Engineering an antibody Fv against ribonuclease VapC

The site on ribonuclease VapC, from Bacteria candidate phyla, posed a problem of mixed chemistry. Its helices and loops placed methionine, leucine and aromatic side chains among arginines and acidic residues. A binder had to cover nonpolar surface without stranding charged groups, which are costly to strip of water unless they find new partners.

Target sequence: MTRVVVDASVAVKWFVPEELSPEARMFLAAEYELLAPDLLWAELGNALWKKHRRRELDPRTARRLLRDFSRIRIEYHASERWTETALDLAIRHGVTVYDGLYLALATGSGCRLVTADRRLHEACRKGPLRHLVDWVREIP

Starting Fv: VH: QVQLQQSGPELEKPGASVKISCKASGYTFTDYPINWVKQSHGKSLEWIGLIFPVRGHASYNQKFRGKATLTVDKSSSTAYMDLLSLTSEDSAVYFCARFIIGMPWEIYWGSGTPVTVSS VL: DIELTQSPAIMSASPGEKVTMTCSASSSVKFIHWYQQKSGTSPKRWIYDTSKLASGVPGRFSGSGSGNSYSLTISSVEAEDDATYYCQQDWRTPWTFGSGTKVEIK

Predicted structure:
């Protein structure tokens, strides 16, 4: 079993067909154990809401996709447990505390964060966090 | 319309290998995984594994590691399963299926490939 | 592995009878899916997410259950319902199927 932390940018692509969706779906393979902070639910809801604002999803579809997400087994971790570490990472590396929660969980779980968020990947790519964060297309 | 066309029946000796094909049509082959399922005569279905054609990544039920090997040919939109070191316990019908966890209402099955291993 | 135990293995019914079959999971799952398979054919998704009918499935079929215990009911069987029914879970890998309930219509 390969443990990976996933964020909302990857999770949205499982259900909303778009660029990198085939690559994101590979993490639904049997050998992956998926982890996330419980914040993922709120971030997923926000991502769907943004697509609705851009007139890419109607409200019924957005609500349905959020319910469909529950079909995917993910090991959720309480954000409170990781918030102090997340704040430290945010201060040291200039990322948000929200990004820091995913990074803190990945560090504490001894695994990597897989993302399809270009901003987060670029923020980490040239610094000490570069070994913690993988672009969704770059594995395996 | 989505179709998965499988190769025909196989008759083999113990110790041999066999390669089964599953040709996909009616959709973009690289967008979805292909699953493989075994059905022994008079027995239930067993999930063997799946393969994601976008990068050829295969994932297996532990029970079938070393027995089955999954591959794809993107240029022909075809998935393959190799069964190695055949025994009489490998005699079964083998199905390919397009299935993804997040879409439980959509599944497309191949026609099945019977494999008979005689002593 | 999550073992799914179906009961009964075989049942006979006359047209118009109500039949119920069960699927018991060795560990709790979130959903059970059901397949219908007729002799010599591929399985068909029949019920998904425990209780939702796949497209084209007659309304006489229903599914229910939660946790470890699930069932499929046919309110009034018809000759075309002669088939084997399998439950399946996709909550934990490896994904597993039940042993099947064969329904024979007299």
């Amino acid at each position: 079993m390969t443990r990976v932390v996933v964020d909302a940018s990857v999770a949205v692509k499982w259900f909303v067909p778009e660029e990198l969706s085939p690559e994101a779906r590979m993490f639904l393979a049997a050998e992956y154990e998926l982890l996330a902070p419980d914040l993922l639910w709120a971030e997923l809801g926000n991502a769907l809401w943004k697509k609705h604002r851009r007139r890419e999803l109607d409200p019924r579809t957005a609500r349905r996709l959020l319910r469909d997400f529950s079909r995917i087994r993910i090991e959720y971790h309480a954000s409170e447990r990781w918030t102090e570490t997340a704040l430290d990472l945010a201060i040291r590396h200039g990322v948000t505390v929200y990004d820091g929660l995913y990074l803190a969980l990945a560090t504490g779980s001894g695994c990597r964060l897989v993302t399809a968020d270009r901003r987060l990947h670029e923020a980490c790519r040239k610094g000490p966090l570069r070994h913690l964060v993988d672009w969704v297309r770059e594995i395996p | 319309q989505v179709q998965l066309q499988q190769s025909g029946p196989e008759l083999e000796k113990p110790g041999a290998s066999v390669k089964i094909s599953c040709k996909a049509s009616g959709y973009t082959f690289t967008d979805y995984p292909i699953n493989w399922v075994k059905q022994s005569h008079g027995k239930s279905l067993e999930w063997i594994g799946l393969i994601f054609p976008v990068r050829g990544h295969a994932s297996y039920n532990q029970k079938f590691r070393g027995k089955a090997t999954l591959t794809v040919d993107k240029s022909s939109s075809t998935a393959y399963m190799d069964l190695l070191s055949l025994t009489s316990e490998d005699s079964a019908v083998y199905f390919c299926a397009r299935f993804i966890i997040g879409m439980p209402w959509e599944i497309y099955w191949g026609s099945g490939t019977p494999v008979t291993v005689s002593s | 592995d999550i073992e799914l135990t179906q009961s009964p293995a075989i049942m006979s019914a006359s047209p118009g009878e109500k039949v119920t079959m069960t699927c018991s999971a060795s560990s709790s799952v979130k959903f059970i899916h059901w397949y219908q398979q007729k002799s010599g054919t591929s399985p068909k998704r029949w019920i998904y997410d425990t209780s939702k009918l796949a497209s084209g499935v007659p309304g006489r079929f229903s599914g229910s259950g939660s946790g470890n215990s699930y069932s499929l009911t046919i309110s009034s069987v018809e000759a075309e319902d002669d088939a084997t029914y399998y439950c399946q879970q996709d909550w934990r890998t490896p994904w597993t199927f039940g042993s099947g309930t064969k329904v024979e219509i007299k």

All structures and binding outcomes described here were computed, and none was measured. Antibody residues are marked HC (heavy chain) or LC (light chain) and numbered sequentially along each chain, while residues without a prefix belong to the target.

In the starting model, CDR-H2 lay over the helix carrying M26, CDR-H3 reached L28, R71 and I72, and the light chain met A30, R71 and R73. Each variant was built on the current lead, initially this Fv, and compared with it.

The first variant was HC F52T/S59M/I101F. HC F52 had packed against R25, M26 and A29, HC S59 had hydrogen-bonded to E31 and the A30 backbone, and HC I101 had touched I72. Predicted binding was greatly reduced. No reliable bound arrangement emerged. The loss of an aromatic ring, the loss of a hydroxyl or the added bulk could each have been responsible.

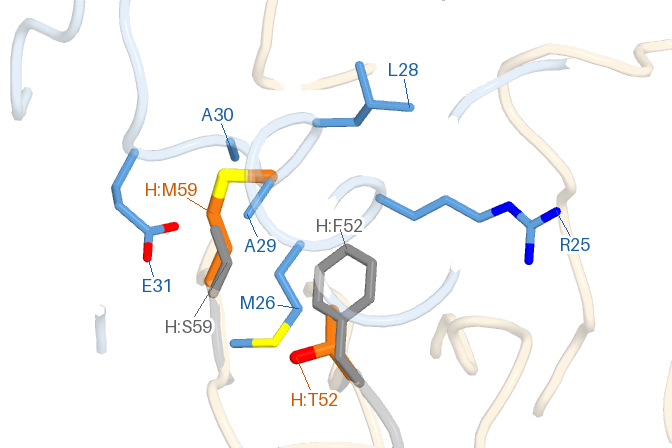
HC F52T and S59M, overlaid on the earlier pose near R25, M26, A30 and E31, with old side chains in gray, new ones in orange and target residues in blue. Only one of the repeated predictions is pictured each time, with dashes for its possible hydrogen bonds; the discussion ignores those that don't recur across predictions.

HC G102V/P104S altered CDR-H3, where the glycine had only grazed F15, R71 and I72 and the proline had rested on R71. Predicted binding was essentially unchanged, and the lead was retained. The valine packed against W14, F15 and I72, but the serine scarcely reached R71 and HC I101 lost I72. The gains and losses may have cancelled.

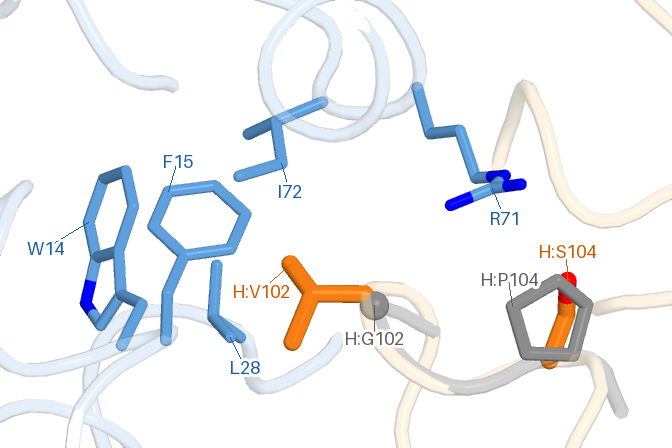
HC G102V and P104S with target W14, F15, L28, R71 and I72.

Next, HC S59I/P104Q was combined with LC W91Q. The original residues had supplied, respectively, hydrogen bonds to A30 and E31, packing on R71 and packing on R73. This variant ranked far worse. It could not be placed on the target with confidence. Isoleucine has no side-chain donor for E31, and glutamine lacks the broad face of tryptophan, but the individual effects could not be separated.

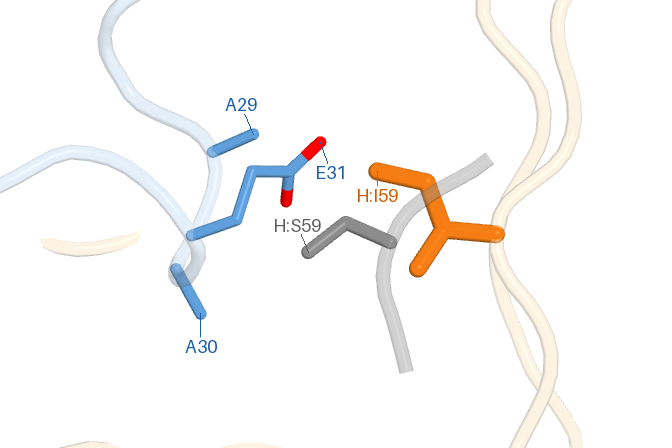
HC S59I beside target A29, A30 and E31.

HC P104D with LC F31L replaced two residues that had packed on R71. The result was a much poorer predicted binder. The leucine still touched R71 and HC M103 gained contact with F15, but the aspartate found no stable partner. An unpaired carboxylate may have been costly, or R71 may have preferred an aromatic ring, which can attract a cation as leucine cannot.

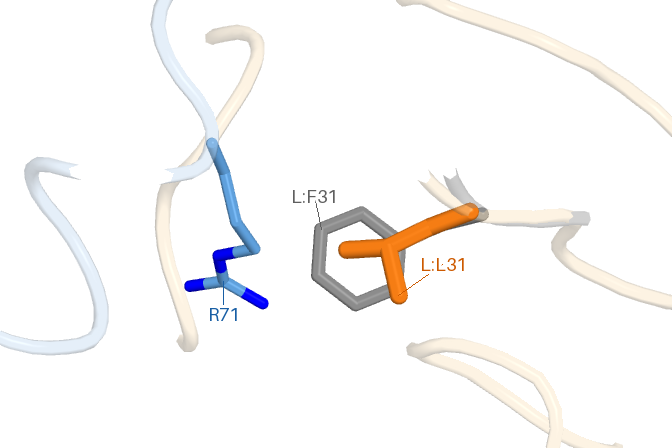
LC F31L beside target R71.

HC H57N was then paired with LC D49G. The histidine had packed on M26 and E31 and hydrogen-bonded to the latter, while the aspartate had formed a salt bridge with R71. The pair was predicted to be severely damaging. The model gave no dependable complex, plausibly because ring packing and charge pairing were removed together.

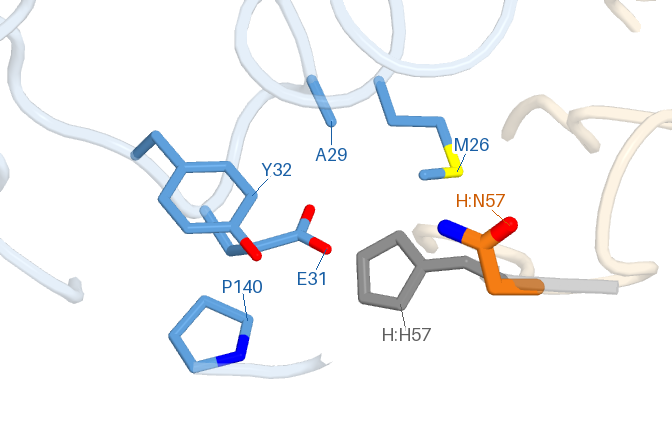
HC H57N near target M26, A29, E31, Y32 and P140.

LC W91Y exchanged one aromatic residue for another at a CDR-L3 position that had packed on R73. It underperformed badly in silico. No convincing binding geometry remained, and here a single mutation was responsible. The larger indole ring probably provided a fit that tyrosine could not reproduce. Losing it might also have sufficed to explain the earlier result with LC W91Q.

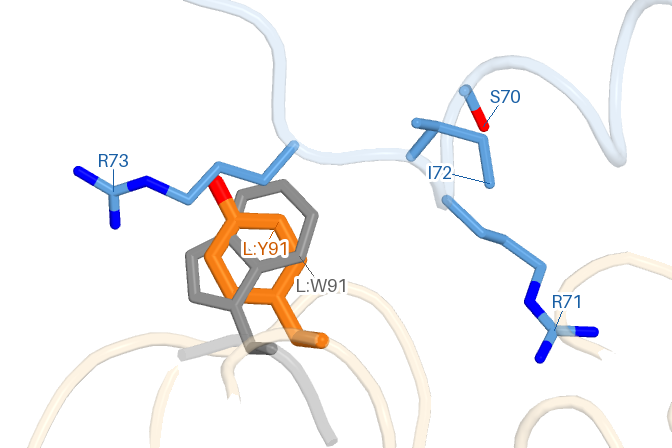
LC W91Y near target S70, R71, I72 and R73.

LC D49E lengthened the acidic side chain paired with R71 by one methylene group. Predicted binding was reduced. The glutamate kept both the salt bridge and the packing, and the HC G102 backbone gained a hydrogen bond to R71, so the contacts did not explain the decline. A longer, more flexible side chain may have paid more to hold the same interaction.

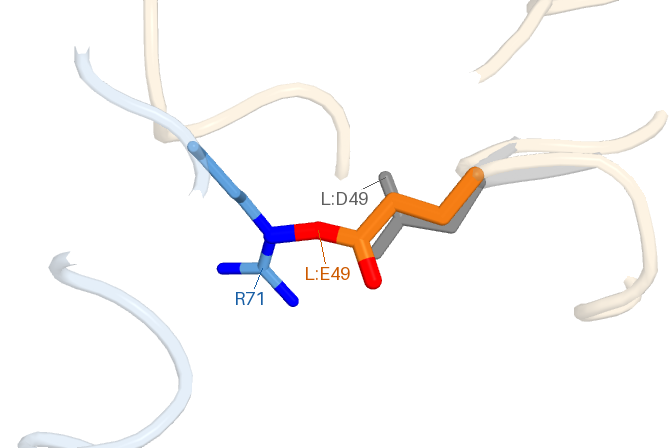
LC D49E beside target R71.

In HC D31F/F52Q, the mutations fell on a CDR-H1 residue whose backbone had hydrogen-bonded to R25 and on the ring covering R25, M26 and A29. The variant ranked far below the lead. Its position on the target was left uncertain. Removal of HC F52 was again a suspect, although replacing an acid near R25 with a bulky ring could also have mattered.

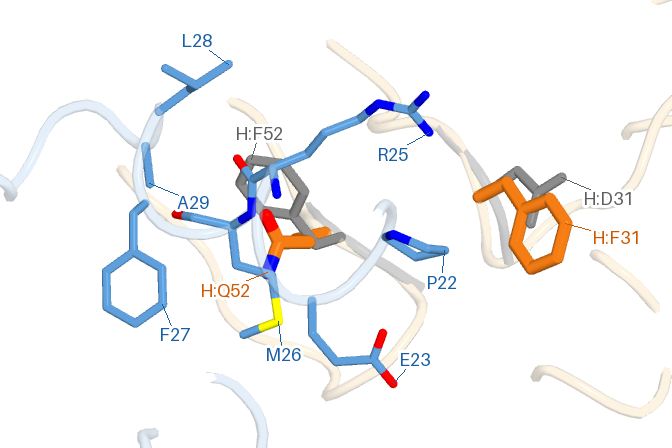
HC D31F and F52Q, overlaid on the earlier pose along the target stretch that includes P22, R25, M26 and A29.

HC P104A changed only the proline that lay against R71. The mutation was predicted to be tolerated, with no clear gain, and was not kept. Alanine made only glancing contact with R71, and LC K52 came close to the like-charged R67. The proline ring thus seemed dispensable, which suggested that its loss alone had not caused the declines in the variants carrying aspartate or glutamine here.

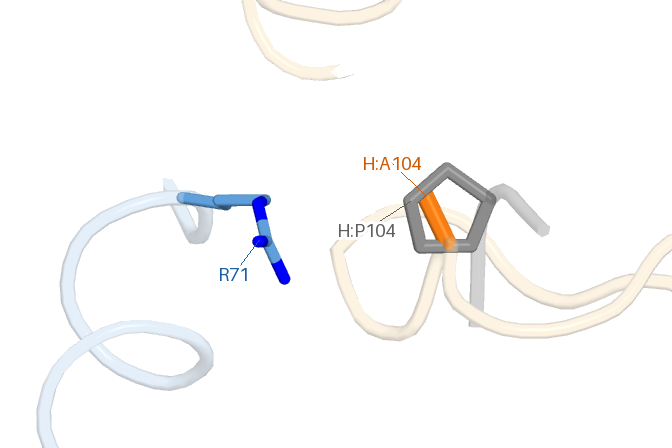
HC P104A beside target R71.

HC R55K/H57F/M103F spanned two loops. HC R55 had packed on M26 and hydrogen-bonded to the backbones of R137 and I139, HC H57 had contacted M26 and E31, and HC M103 had lacked a steady partner. Predicted binding was improved, and this variant became the current lead.

The lysine kept M26 and the bond to R137 but lost the bond to I139. HC F57 gave up the hydrogen bond to E31 while packing on M26, E31, Y32 and P140. HC F103 reached W14 and F15, and HC I101 shifted from I72 to L28. Broader nonpolar contact probably outweighed the lost hydrogen bonds, though no one mutation could be credited.

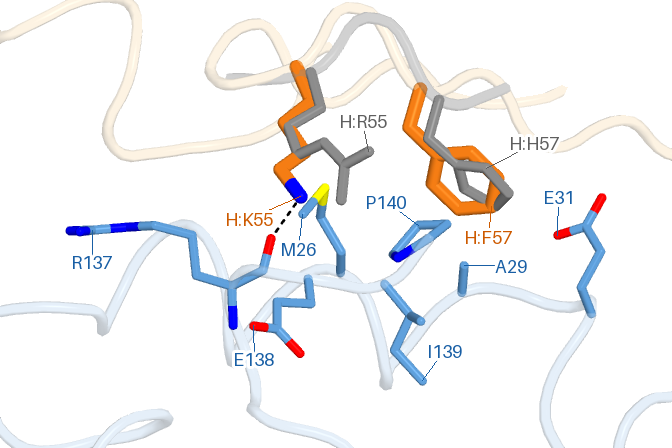
HC R55K and H57F near target M26, E31, R137, I139 and P140.

On this background, LC T93Y replaced a threonine that packed on A30. It outperformed the lead in silico and was carried forward. The tyrosine covered A29 and A30 and hydrogen-bonded to the L28 backbone. Elsewhere, HC V54 gained E23 and HC I101 regained I72, while HC W105 and LC D49 lost packing on R71. Small alanines leave the neighboring backbone accessible, which likely suited a long, flat side chain with a hydroxyl at its tip.

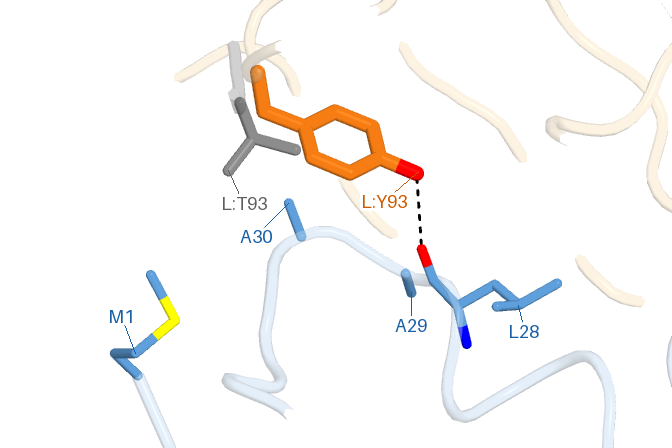
LC T93Y near target M1, L28, A29 and A30.

HC F52S was tested with LC K52R. The phenylalanine had lain on the M26 helix, and the lysine had sat near the like-charged R71. Predicted binding fell sharply. No well-defined complex was obtained. Arginine preserved the potential repulsion, while serine removed the ring. Every variant lacking HC F52 had ranked far worse, implicating that ring, although it was never mutated alone.

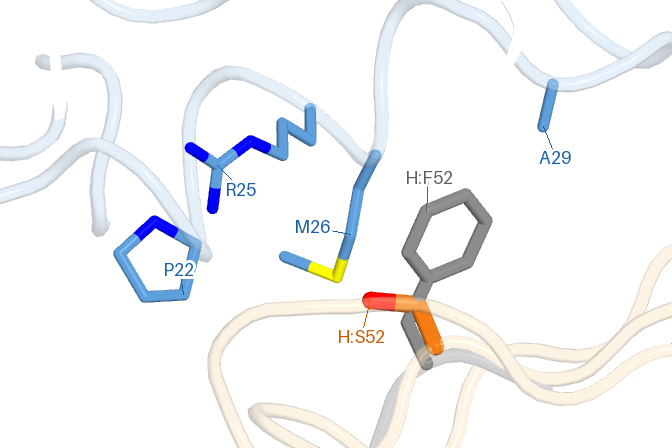
HC F52S, overlaid on the earlier pose near target P22, R25, M26 and A29.

HC F57L substituted an aliphatic side chain for the ring that by now touched M26, A29, E31, Y32 and P140. This variant was a poorer predicted binder. Leucine retained only M26, and a hydrogen bond gained between HC S59 and the A30 backbone did not compensate. Hydrophobicity alone seemed insufficient without the reach and flat shape of the ring.

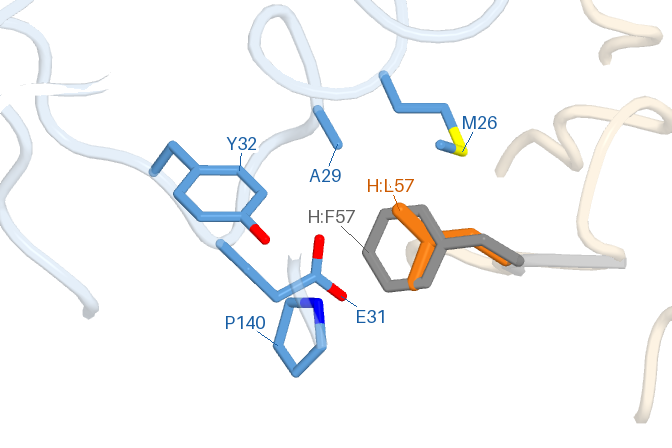
HC F57L near target M26, A29, E31, Y32 and P140.

HC G102V/P104S was then revisited in the current lead, where the glycine brushed F15, D68 and R71 and the proline packed on R71. This time the pair was predicted to be advantageous, and it was adopted. The valine again packed on W14, F15 and I72, but its backbone now also hydrogen-bonded to R71. The serine both packed on R71 and hydrogen-bonded to it. LC W91 gained a backbone hydrogen bond to R73, while HC Y32 lost R25 and HC F52 lost A29.

The same pair had been neutral in the starting Fv. The intervening mutations, perhaps the adjacent HC F103, may have repositioned the loop so that it could satisfy R71 while covering the nonpolar patch. A neutral mutation can therefore merit another test once its surroundings change.

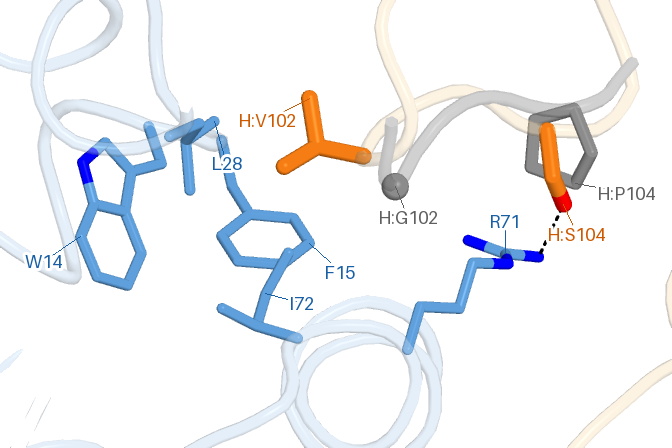
HC G102V and P104S with target W14, F15, L28, R71 and I72.

The best design overall carried HC R55K/H57F/G102V/M103F/P104S and LC T93Y. It ranked far better than the starting Fv, and its interface was predicted with confidence.

Final Fv: VH: QVQLQQSGPELEKPGASVKISCKASGYTFTDYPINWVKQSHGKSLEWIGLIFPVKGFASYNQKFRGKATLTVDKSSSTAYMDLLSLTSEDSAVYFCARFIIVFSWEIYWGSGTPVTVSS VL: DIELTQSPAIMSASPGEKVTMTCSASSSVKFIHWYQQKSGTSPKRWIYDTSKLASGVPGRFSGSGSGNSYSLTISSVEAEDDATYYCQQDWRYPWTFGSGTKVEIK

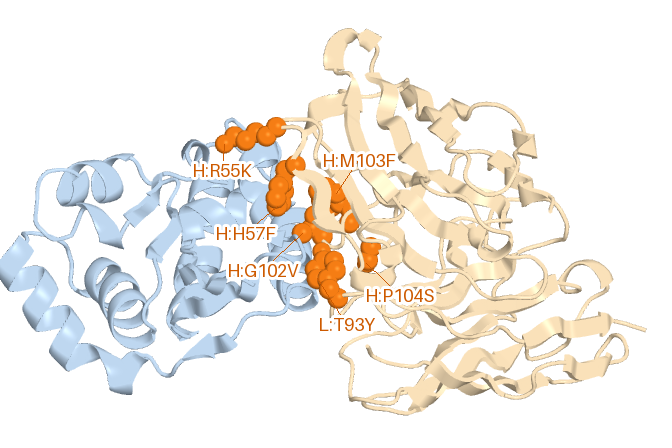
The whole final complex, with the target in pale blue, the binder in pale orange and side chains that differ from the start as orange spheres.

For this target, the predictions favored aromatic coverage with well-placed polar groups. Around M26, they favored phenylalanine at HC 57 and, less directly, at HC 52, with HC S59 bonding to E31. The W14, F15 and I72 patch suited nonpolar residues, here HC V102 and F103, although each was introduced alongside other mutations. The L28 to A30 stretch favored tyrosine at LC 93, and R73 favored tryptophan at LC 91. R71 was best served by the short acid LC D49, with LC F31 and a small, uncharged residue such as HC S104 alongside.

The predictions argued against shrinking the rings at HC 52 and LC 91, substituting leucine at HC 57 or lengthening the acid at LC 49. Bulky nonpolar residues at HC 59, aspartate or glutamine at HC 104 and leucine at LC 31 also warranted caution, though they appeared only in combinations that ranked worse.